# Varying an antibody Fv against a bacterial DUF4258 protein

The target was a bacterial DUF4258 domain-containing protein: MKKEFGLHWIKNKILTKEYECSSHAEEERESEKITLDDIEQSIINGEILEHYPDDQRGECCLLLGYNKEGYPTHIVCGRTISDKLRIITVYIPSLPKWLDEKTRRR

The starting binder was an antibody Fv with heavy and light variable domains: VH: EVQLVESGGGLVQPGGSLRLSCAASGFTFGYYDMNWVRQAPGKGLEWVSWIMGFPGSTYYADSVKGRFTISRDNAKNSLSLQMNSLRDEDTAVYYCARERPTHRGYPMDVWGQGTTVTVSS VL: DIQMTQSPSSVSASVGDRVTITCRASQGISKYLAWYQQKPGKAPKFLIYAASSLHSGVPSRFSGSGSGTDFTLTISSLQPEDFATYYCLQNYATPLTFGGGTKVEIK

The predicted pose of the binder on its target:
């Protein structure tokens, strides 16, 4: 029986290393110099900013976390067919799309 | 090779409608933000609309709000612009342009070659 | 809306000349300013982001500077392939806005 997709499930998948990065997420994190450790720490201490239950690509959410240096990181997370956490993309929130790390420009 | 190819331009009368398409290849389309930018004959560039890769939110220039609708089909690697209630001032070359959603200050990095829309009575 | 005032509107210069193009924002945009090159009949080509960061593959003779409201694109030694119209873009706020363009002609 699959557990409900949510923050508890997401953090648990990080703690048990049951996650994978998309090829897009690998490209984006390399260009921003975001390590896998940064992603893990950000998720463990993070919060869900937006939930996309009906996305065409499957249920996913946007997380906000902070790395060890305190810099904000946005992580888009989903679920794989094999019930692992999928890291869909990662980025540093910035203008013009984000007014601050929590506030999307309308 | 990253490529964007626009299509669907043509001649249309004022008040008419037209649908532009942009075919994307060479990258994971669904993860990128996409833009339409237009250029009237002999004029500069004007941003028209953007659509995010996540969550797919849409934004429009005031000059086109209520008349234009941006959309995307990630399964087909396709961006669209539905243009209704067309006016003479909408005459332009229309470009689709890819944007990385997350790189600080990074703008539209790959552009198509454009498709021409002419609105004429 | 943020207005971008670009100057000069055109410049005629010789190969090897230093060319300077300016862009002024109607309000502060921090460093969220990009530069594009457009040749006749072609789509714009991305050159510089965040005021001063060169996009990969852009020749080092191109440089950008500025912050706040005043920005500059410099071509240190103009080459024949640099004939084009140059646009600045602010990506600080929506709507995104371009400068009016600067046409660079090579004598």

Binder residues are labelled heavy or light, and numbering runs sequentially along each chain rather than following an antibody scheme.

In the starting model, heavy F54 of CDR-H2 lay against a largely nonpolar patch formed by target C60, V76 and I88, together with R57. Heavy Y31 and Y32 of CDR-H1 rested on target H24. Heavy D33 and E99 formed salt bridges with target K97, while heavy R100 of CDR-H3 paired with target E28 on a helix. The light chain met target loop residues L95, P96 and R105.

All structures and effects on binding described here were computed, not measured. Each step mutated the baseline, meaning the best design up to that point.

## 1. Heavy Y31F and heavy F54Y

Heavy Y31F with heavy F54Y decreased predicted affinity. Heavy Y31 had rested against target H24 and I88, sharing the latter with heavy F54. One ring lost a hydroxyl and the other gained one, and the variant could not be placed reliably on the target. This step alone could not apportion the blame, and the starting design remained the baseline.

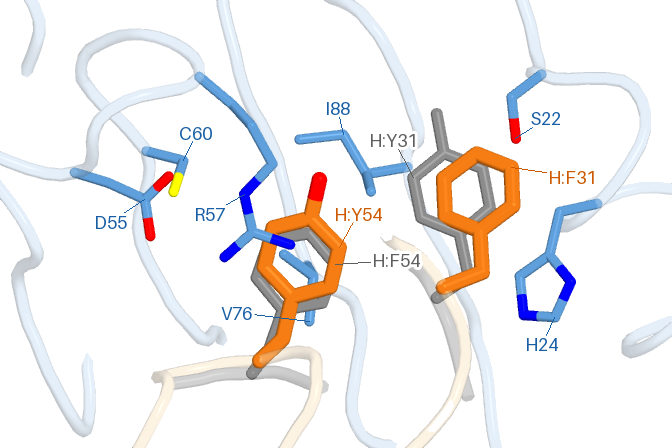
Heavy Y31F and F54Y, with old side chains in gray and new ones in orange, beside target H24, R57, C60, V76 and I88 in blue. The close-ups each come from a single predicted structure, whose polar contacts are dashed; only those that persist from model to model count as bonds in the text.

## 2. Heavy F54M

Heavy F54M was expected to hurt binding and was dropped. The phenylalanine had fitted against target R57, C60, V76 and I88, whereas methionine yielded no dependable binding geometry. Both are hydrophobic, so the patch probably favored a flat, rigid ring over a flexible chain.

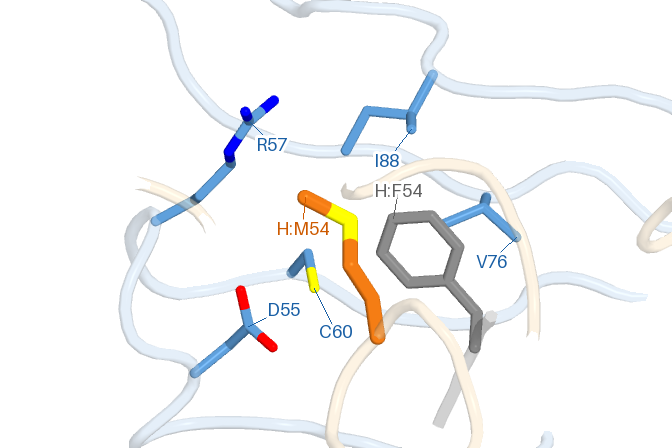
Heavy F54M among target R57, C60, V76 and I88.

## 3. Heavy Y31W and light Y92K

Predicted affinity fell with heavy Y31W and light Y92K, and neither was kept. The first enlarged the ring lying on target H24 and I88. The second put a positive charge on a residue whose backbone had hydrogen-bonded to target R105. Crowding or charge repulsion was plausible, but the modelled complex was too uncertain to show either.

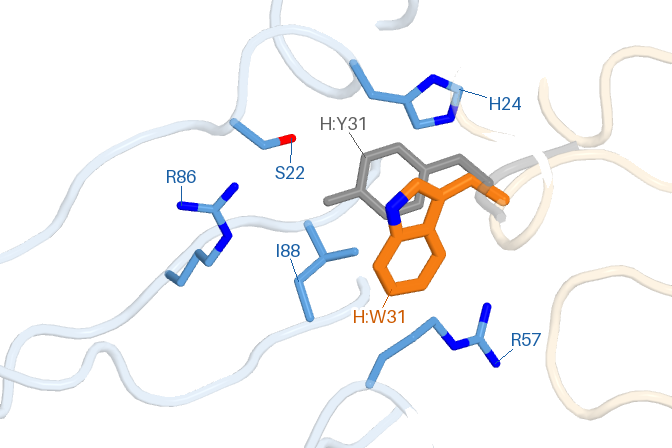
Heavy Y31W near target S22, H24, R86 and I88.

## 4. Heavy G53N and heavy H103Y

Combining heavy G53N with heavy H103Y lowered predicted affinity, so the baseline stood. Heavy G53 had made a backbone hydrogen bond to target R57, while heavy H103 had only grazed target S31 and E32. Both replacements added bulk, though without a trustworthy placement the cause remained open.

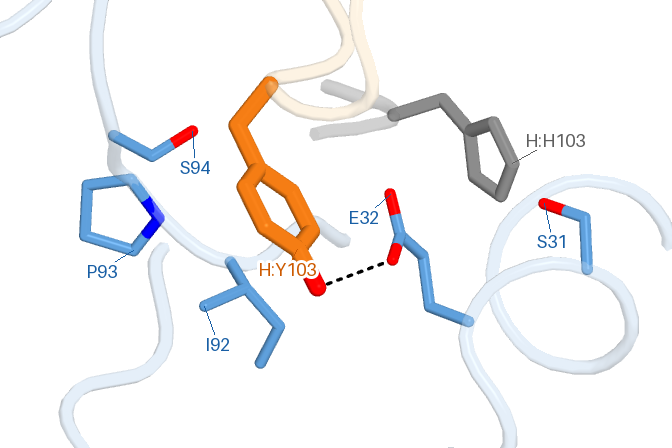
Heavy H103Y near target S31, E32 and I92.

## 5. Heavy R100T and light Y92H

Heavy R100T plus light Y92H left predicted affinity about level and was not adopted. Threonine gave up the arginine's salt bridge to target E28 and hydrogen bond to target S31. Light H92 lost the backbone hydrogen bond to target R105 and merely brushed that residue and target P96. These polar bonds apparently contributed little overall, perhaps because water could replace them.

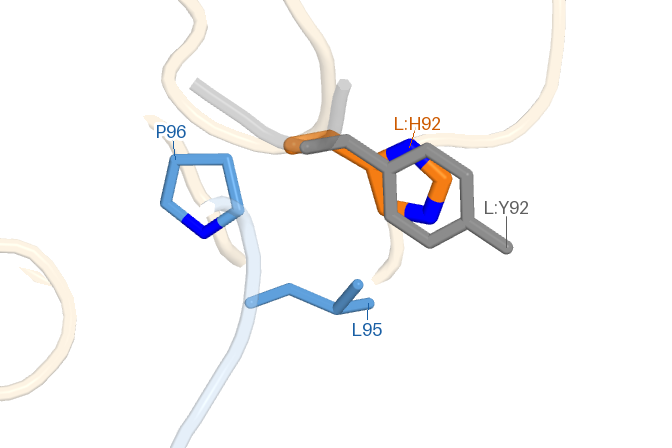
Light Y92H beside target L95 and P96.

## 6. Heavy F54Y

On its own, heavy F54Y was expected to hurt binding and was rejected. The fit against target R57, C60, V76 and I88 gave way to an uncertain complex. The added hydroxyl may have lacked room or a hydrogen-bond partner in this patch. This mutation could have accounted for step 1, leaving the effect of heavy Y31F unknown.

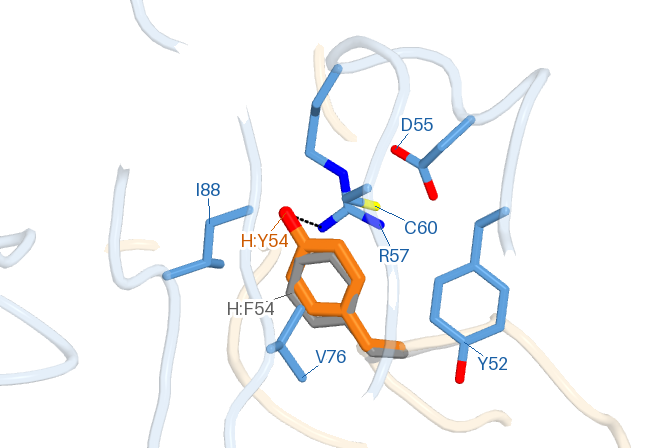
Heavy F54Y among target Y52, R57, C60, V76 and I88.

## 7. Heavy R100G

Predicted affinity hardly moved with heavy R100G, and the baseline was retained. Removing the side chain erased the bonds to target E28 and S31 and left no persistent contact. As in step 5, an attractive-looking salt bridge seemed dispensable, possibly because pairing the charges only just repaid the cost of stripping away their water.

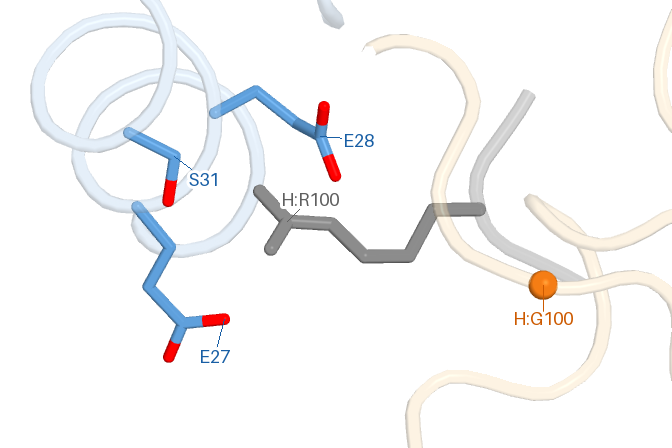
Heavy R100G opposite target E27, E28 and S31.

## 8. Heavy Y31H

Heavy Y31H reduced predicted affinity and was set aside. No reliable arrangement emerged for the variant. Histidine is smaller and more polar than tyrosine's benzene ring, so it may have covered target H24 and the hydrophobic I88 less well.

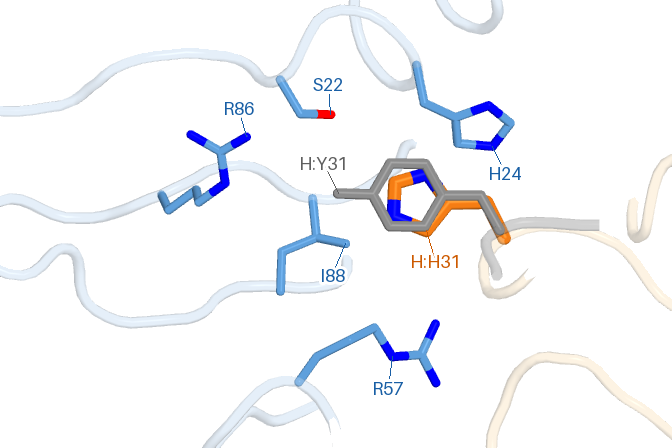
Heavy Y31H near target S22, H24, R86 and I88.

## 9. Heavy G53A and heavy T102S

Heavy G53A with heavy T102S increased predicted affinity, and both entered the baseline. Alanine preserved the backbone hydrogen bond to target R57. Serine stayed against target Y91 but lost threonine's hydrogen bond to target E28. These contacts did not explain the gain. Alanine may have steadied CDR-H2 by restricting its backbone, but neither mutation was tested alone.

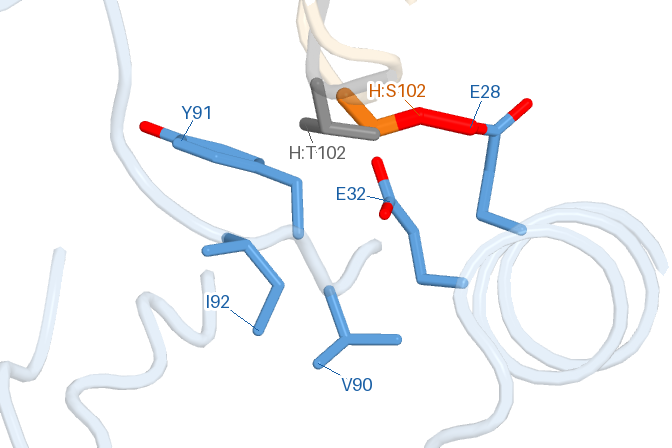
Heavy T102S near target E28, E32 and Y91.

## 10. Heavy G30N and heavy F54M

Heavy G30N and heavy F54M together were expected to hurt binding severely and were discarded. In the baseline, the heavy G30 backbone bonded to target R57, while heavy F54 lay against target Y52, R57, C60 and V76 and made a backbone hydrogen bond to target R104. The variant had no convincing bound position. Methionine had already been unfavorable in step 2, and asparagine's share could not be separated.

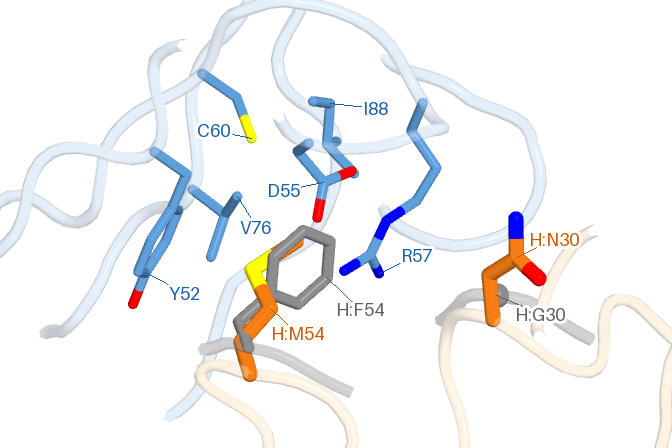
Heavy G30N and F54M with target Y52, R57, C60 and V76.

## 11. Heavy E99D

Heavy E99D was essentially neutral for predicted affinity, so the baseline kept glutamate. Aspartate, shorter by a methylene group, retained the salt bridge to target K97 but no longer packed against it. That extra packing appeared to matter little.

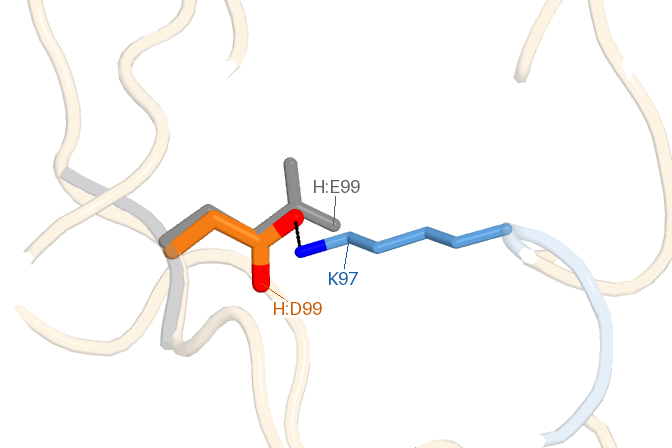
Heavy E99D beside target K97.

## 12. Heavy A53Q and heavy S102M

Predicted affinity dropped sharply with heavy A53Q and heavy S102M, and both were rejected. Long side chains replaced the small residues that had bonded to target R57 and rested on target Y91, respectively, and the complex became unreliable. Together with step 4, this suggested limited room at heavy position 53, although a second mutation clouded each case.

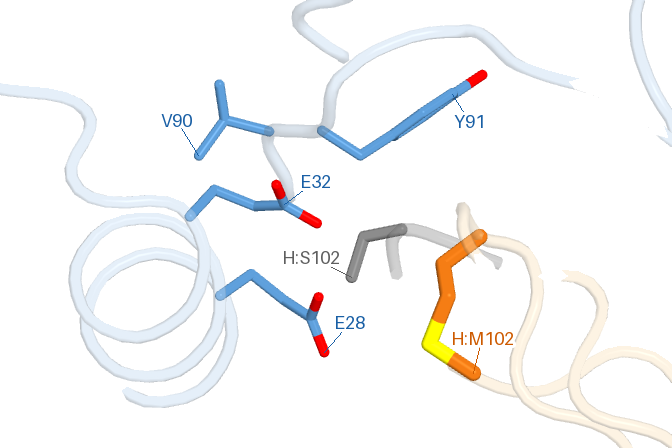
Heavy S102M near target E28, E32, V90 and Y91.

## 13. Heavy E99D and light N91S

Pairing heavy E99D with light N91S raised predicted affinity greatly and gave a new baseline. Heavy D99 kept the salt bridge to target K97. Light N91 had skimmed target P96, and serine similarly skimmed target L95 and P96.

Elsewhere, heavy W50 gained packing against target P96, as did light T94 against target R105. Heavy P55 lost its packing with target R104, and heavy N74 its backbone hydrogen bond to target Q56. Because heavy E99D alone had been neutral, the gain pointed to light N91S, by itself or in combination. The smaller side chain may have let its neighbors settle against the target's loops.

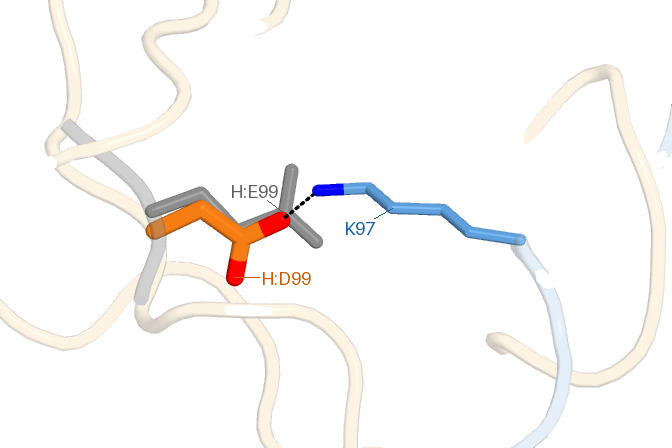
Heavy E99D with target K97.

## 14. Heavy M52D

Heavy M52D was expected to help binding and was carried forward. Methionine had lain against target K97 and R104, both positively charged, whereas aspartate formed a salt bridge with target R104. Matching the charge of this surface probably outweighed the accompanying losses: the heavy D99 salt bridge to target K97 and a backbone hydrogen bond from heavy R104 to target S94.

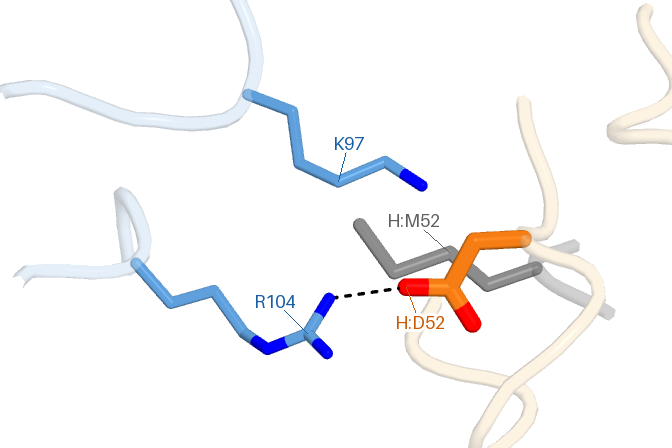
Heavy M52D beside target K97 and R104.

## 15. Heavy G30F and light T94Q

A large decrease in predicted affinity followed heavy G30F with light T94Q, leaving the baseline unchanged. Phenylalanine kept the backbone bond to target R57 and added packing there. Glutamine, however, traded threonine's packing against target R105 for glancing contact with target P96 and R105.

Heavy W50 also lost its packing with target P96, and hydrogen bonds disappeared from heavy Y59 to the target R105 backbone and from heavy S102 to target E32. The pair seemed to unsettle the wider interface despite the local gain.

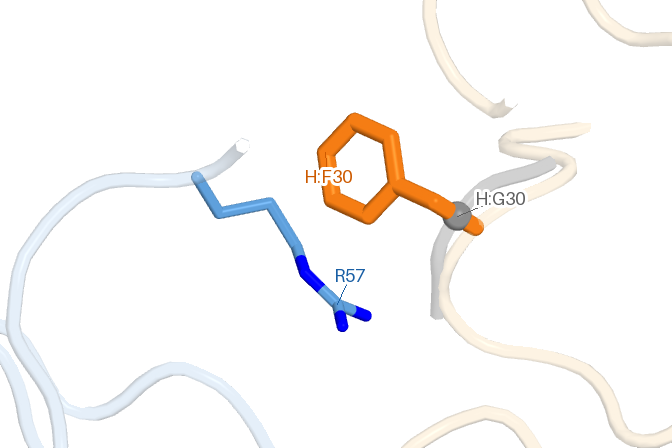
Heavy G30F beside target R57.

## 16. Heavy G30W and heavy Y59E

Heavy G30W with heavy Y59E was expected to hurt binding greatly and was not retained. Tryptophan leaned on target R57 but lost glycine's backbone bond to it. Glutamate, despite its complementary charge, scarcely reached target R105, whose backbone the tyrosine had hydrogen-bonded.

Heavy D52 gained packing with target K97, but heavy W50 lost its packing with target P96, and heavy A53 and S102 lost their hydrogen bonds to target R57 and E32, respectively. Bulk at heavy position 30 was a suspect shared with step 15, though never isolated.

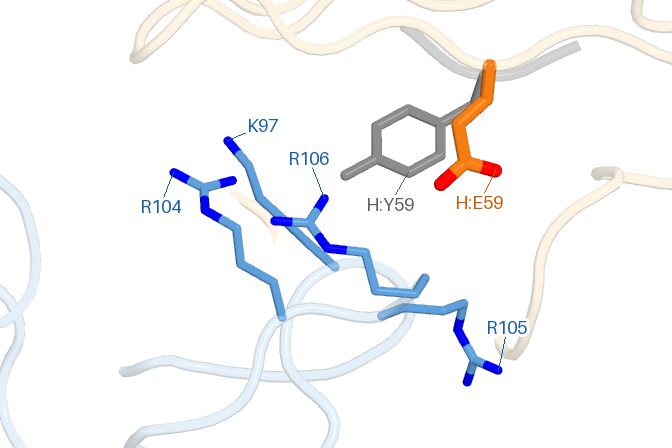
Heavy Y59E near target K97, R104, R105 and R106.

## The resulting design and what the target favored

The best design came from step 14, with predicted affinity far above the start and a confidently modelled interface. It carried heavy M52D, G53A, E99D and T102S, plus light N91S: VH: EVQLVESGGGLVQPGGSLRLSCAASGFTFGYYDMNWVRQAPGKGLEWVSWIDAFPGSTYYADSVKGRFTISRDNAKNSLSLQMNSLRDEDTAVYYCARDRPSHRGYPMDVWGQGTTVTVSS VL: DIQMTQSPSSVSASVGDRVTITCRASQGISKYLAWYQQKPGKAPKFLIYAASSLHSGVPSRFSGSGSGTDFTLTISSLQPEDFATYYCLQSYATPLTFGGGTKVEIK

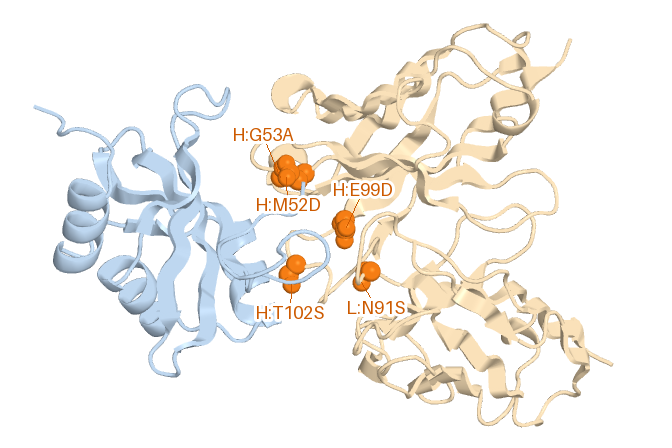
The final complex, with the target in pale blue, the binder in pale orange and side chains that differ from the start as orange spheres.

The predictions favored specific aromatic residues: phenylalanine at heavy 54 against target Y52, R57, C60, V76 and I88, and tyrosine at heavy 31 against target H24 and I88. Acidic residues suited the basic loop surface, with heavy D52 pairing with target R104 and the unvaried heavy D33 with target K97. Heavy W50 and Y59 and light Y32, Y92 and T94 completed the contacts around target L95, P96 and R105.

Small side chains were favored at heavy 53, heavy 102 and light 91, although that evidence came from paired mutations. The heavy R100 salt bridge appeared optional in the starting design. The predictions argued against methionine or tyrosine at heavy 54 and histidine at heavy 31. Less certainly, they discouraged replacing glycine at heavy 30, adding long side chains at heavy 53 or 102, and disturbing the contacts of heavy Y59 and light T94 with target R105.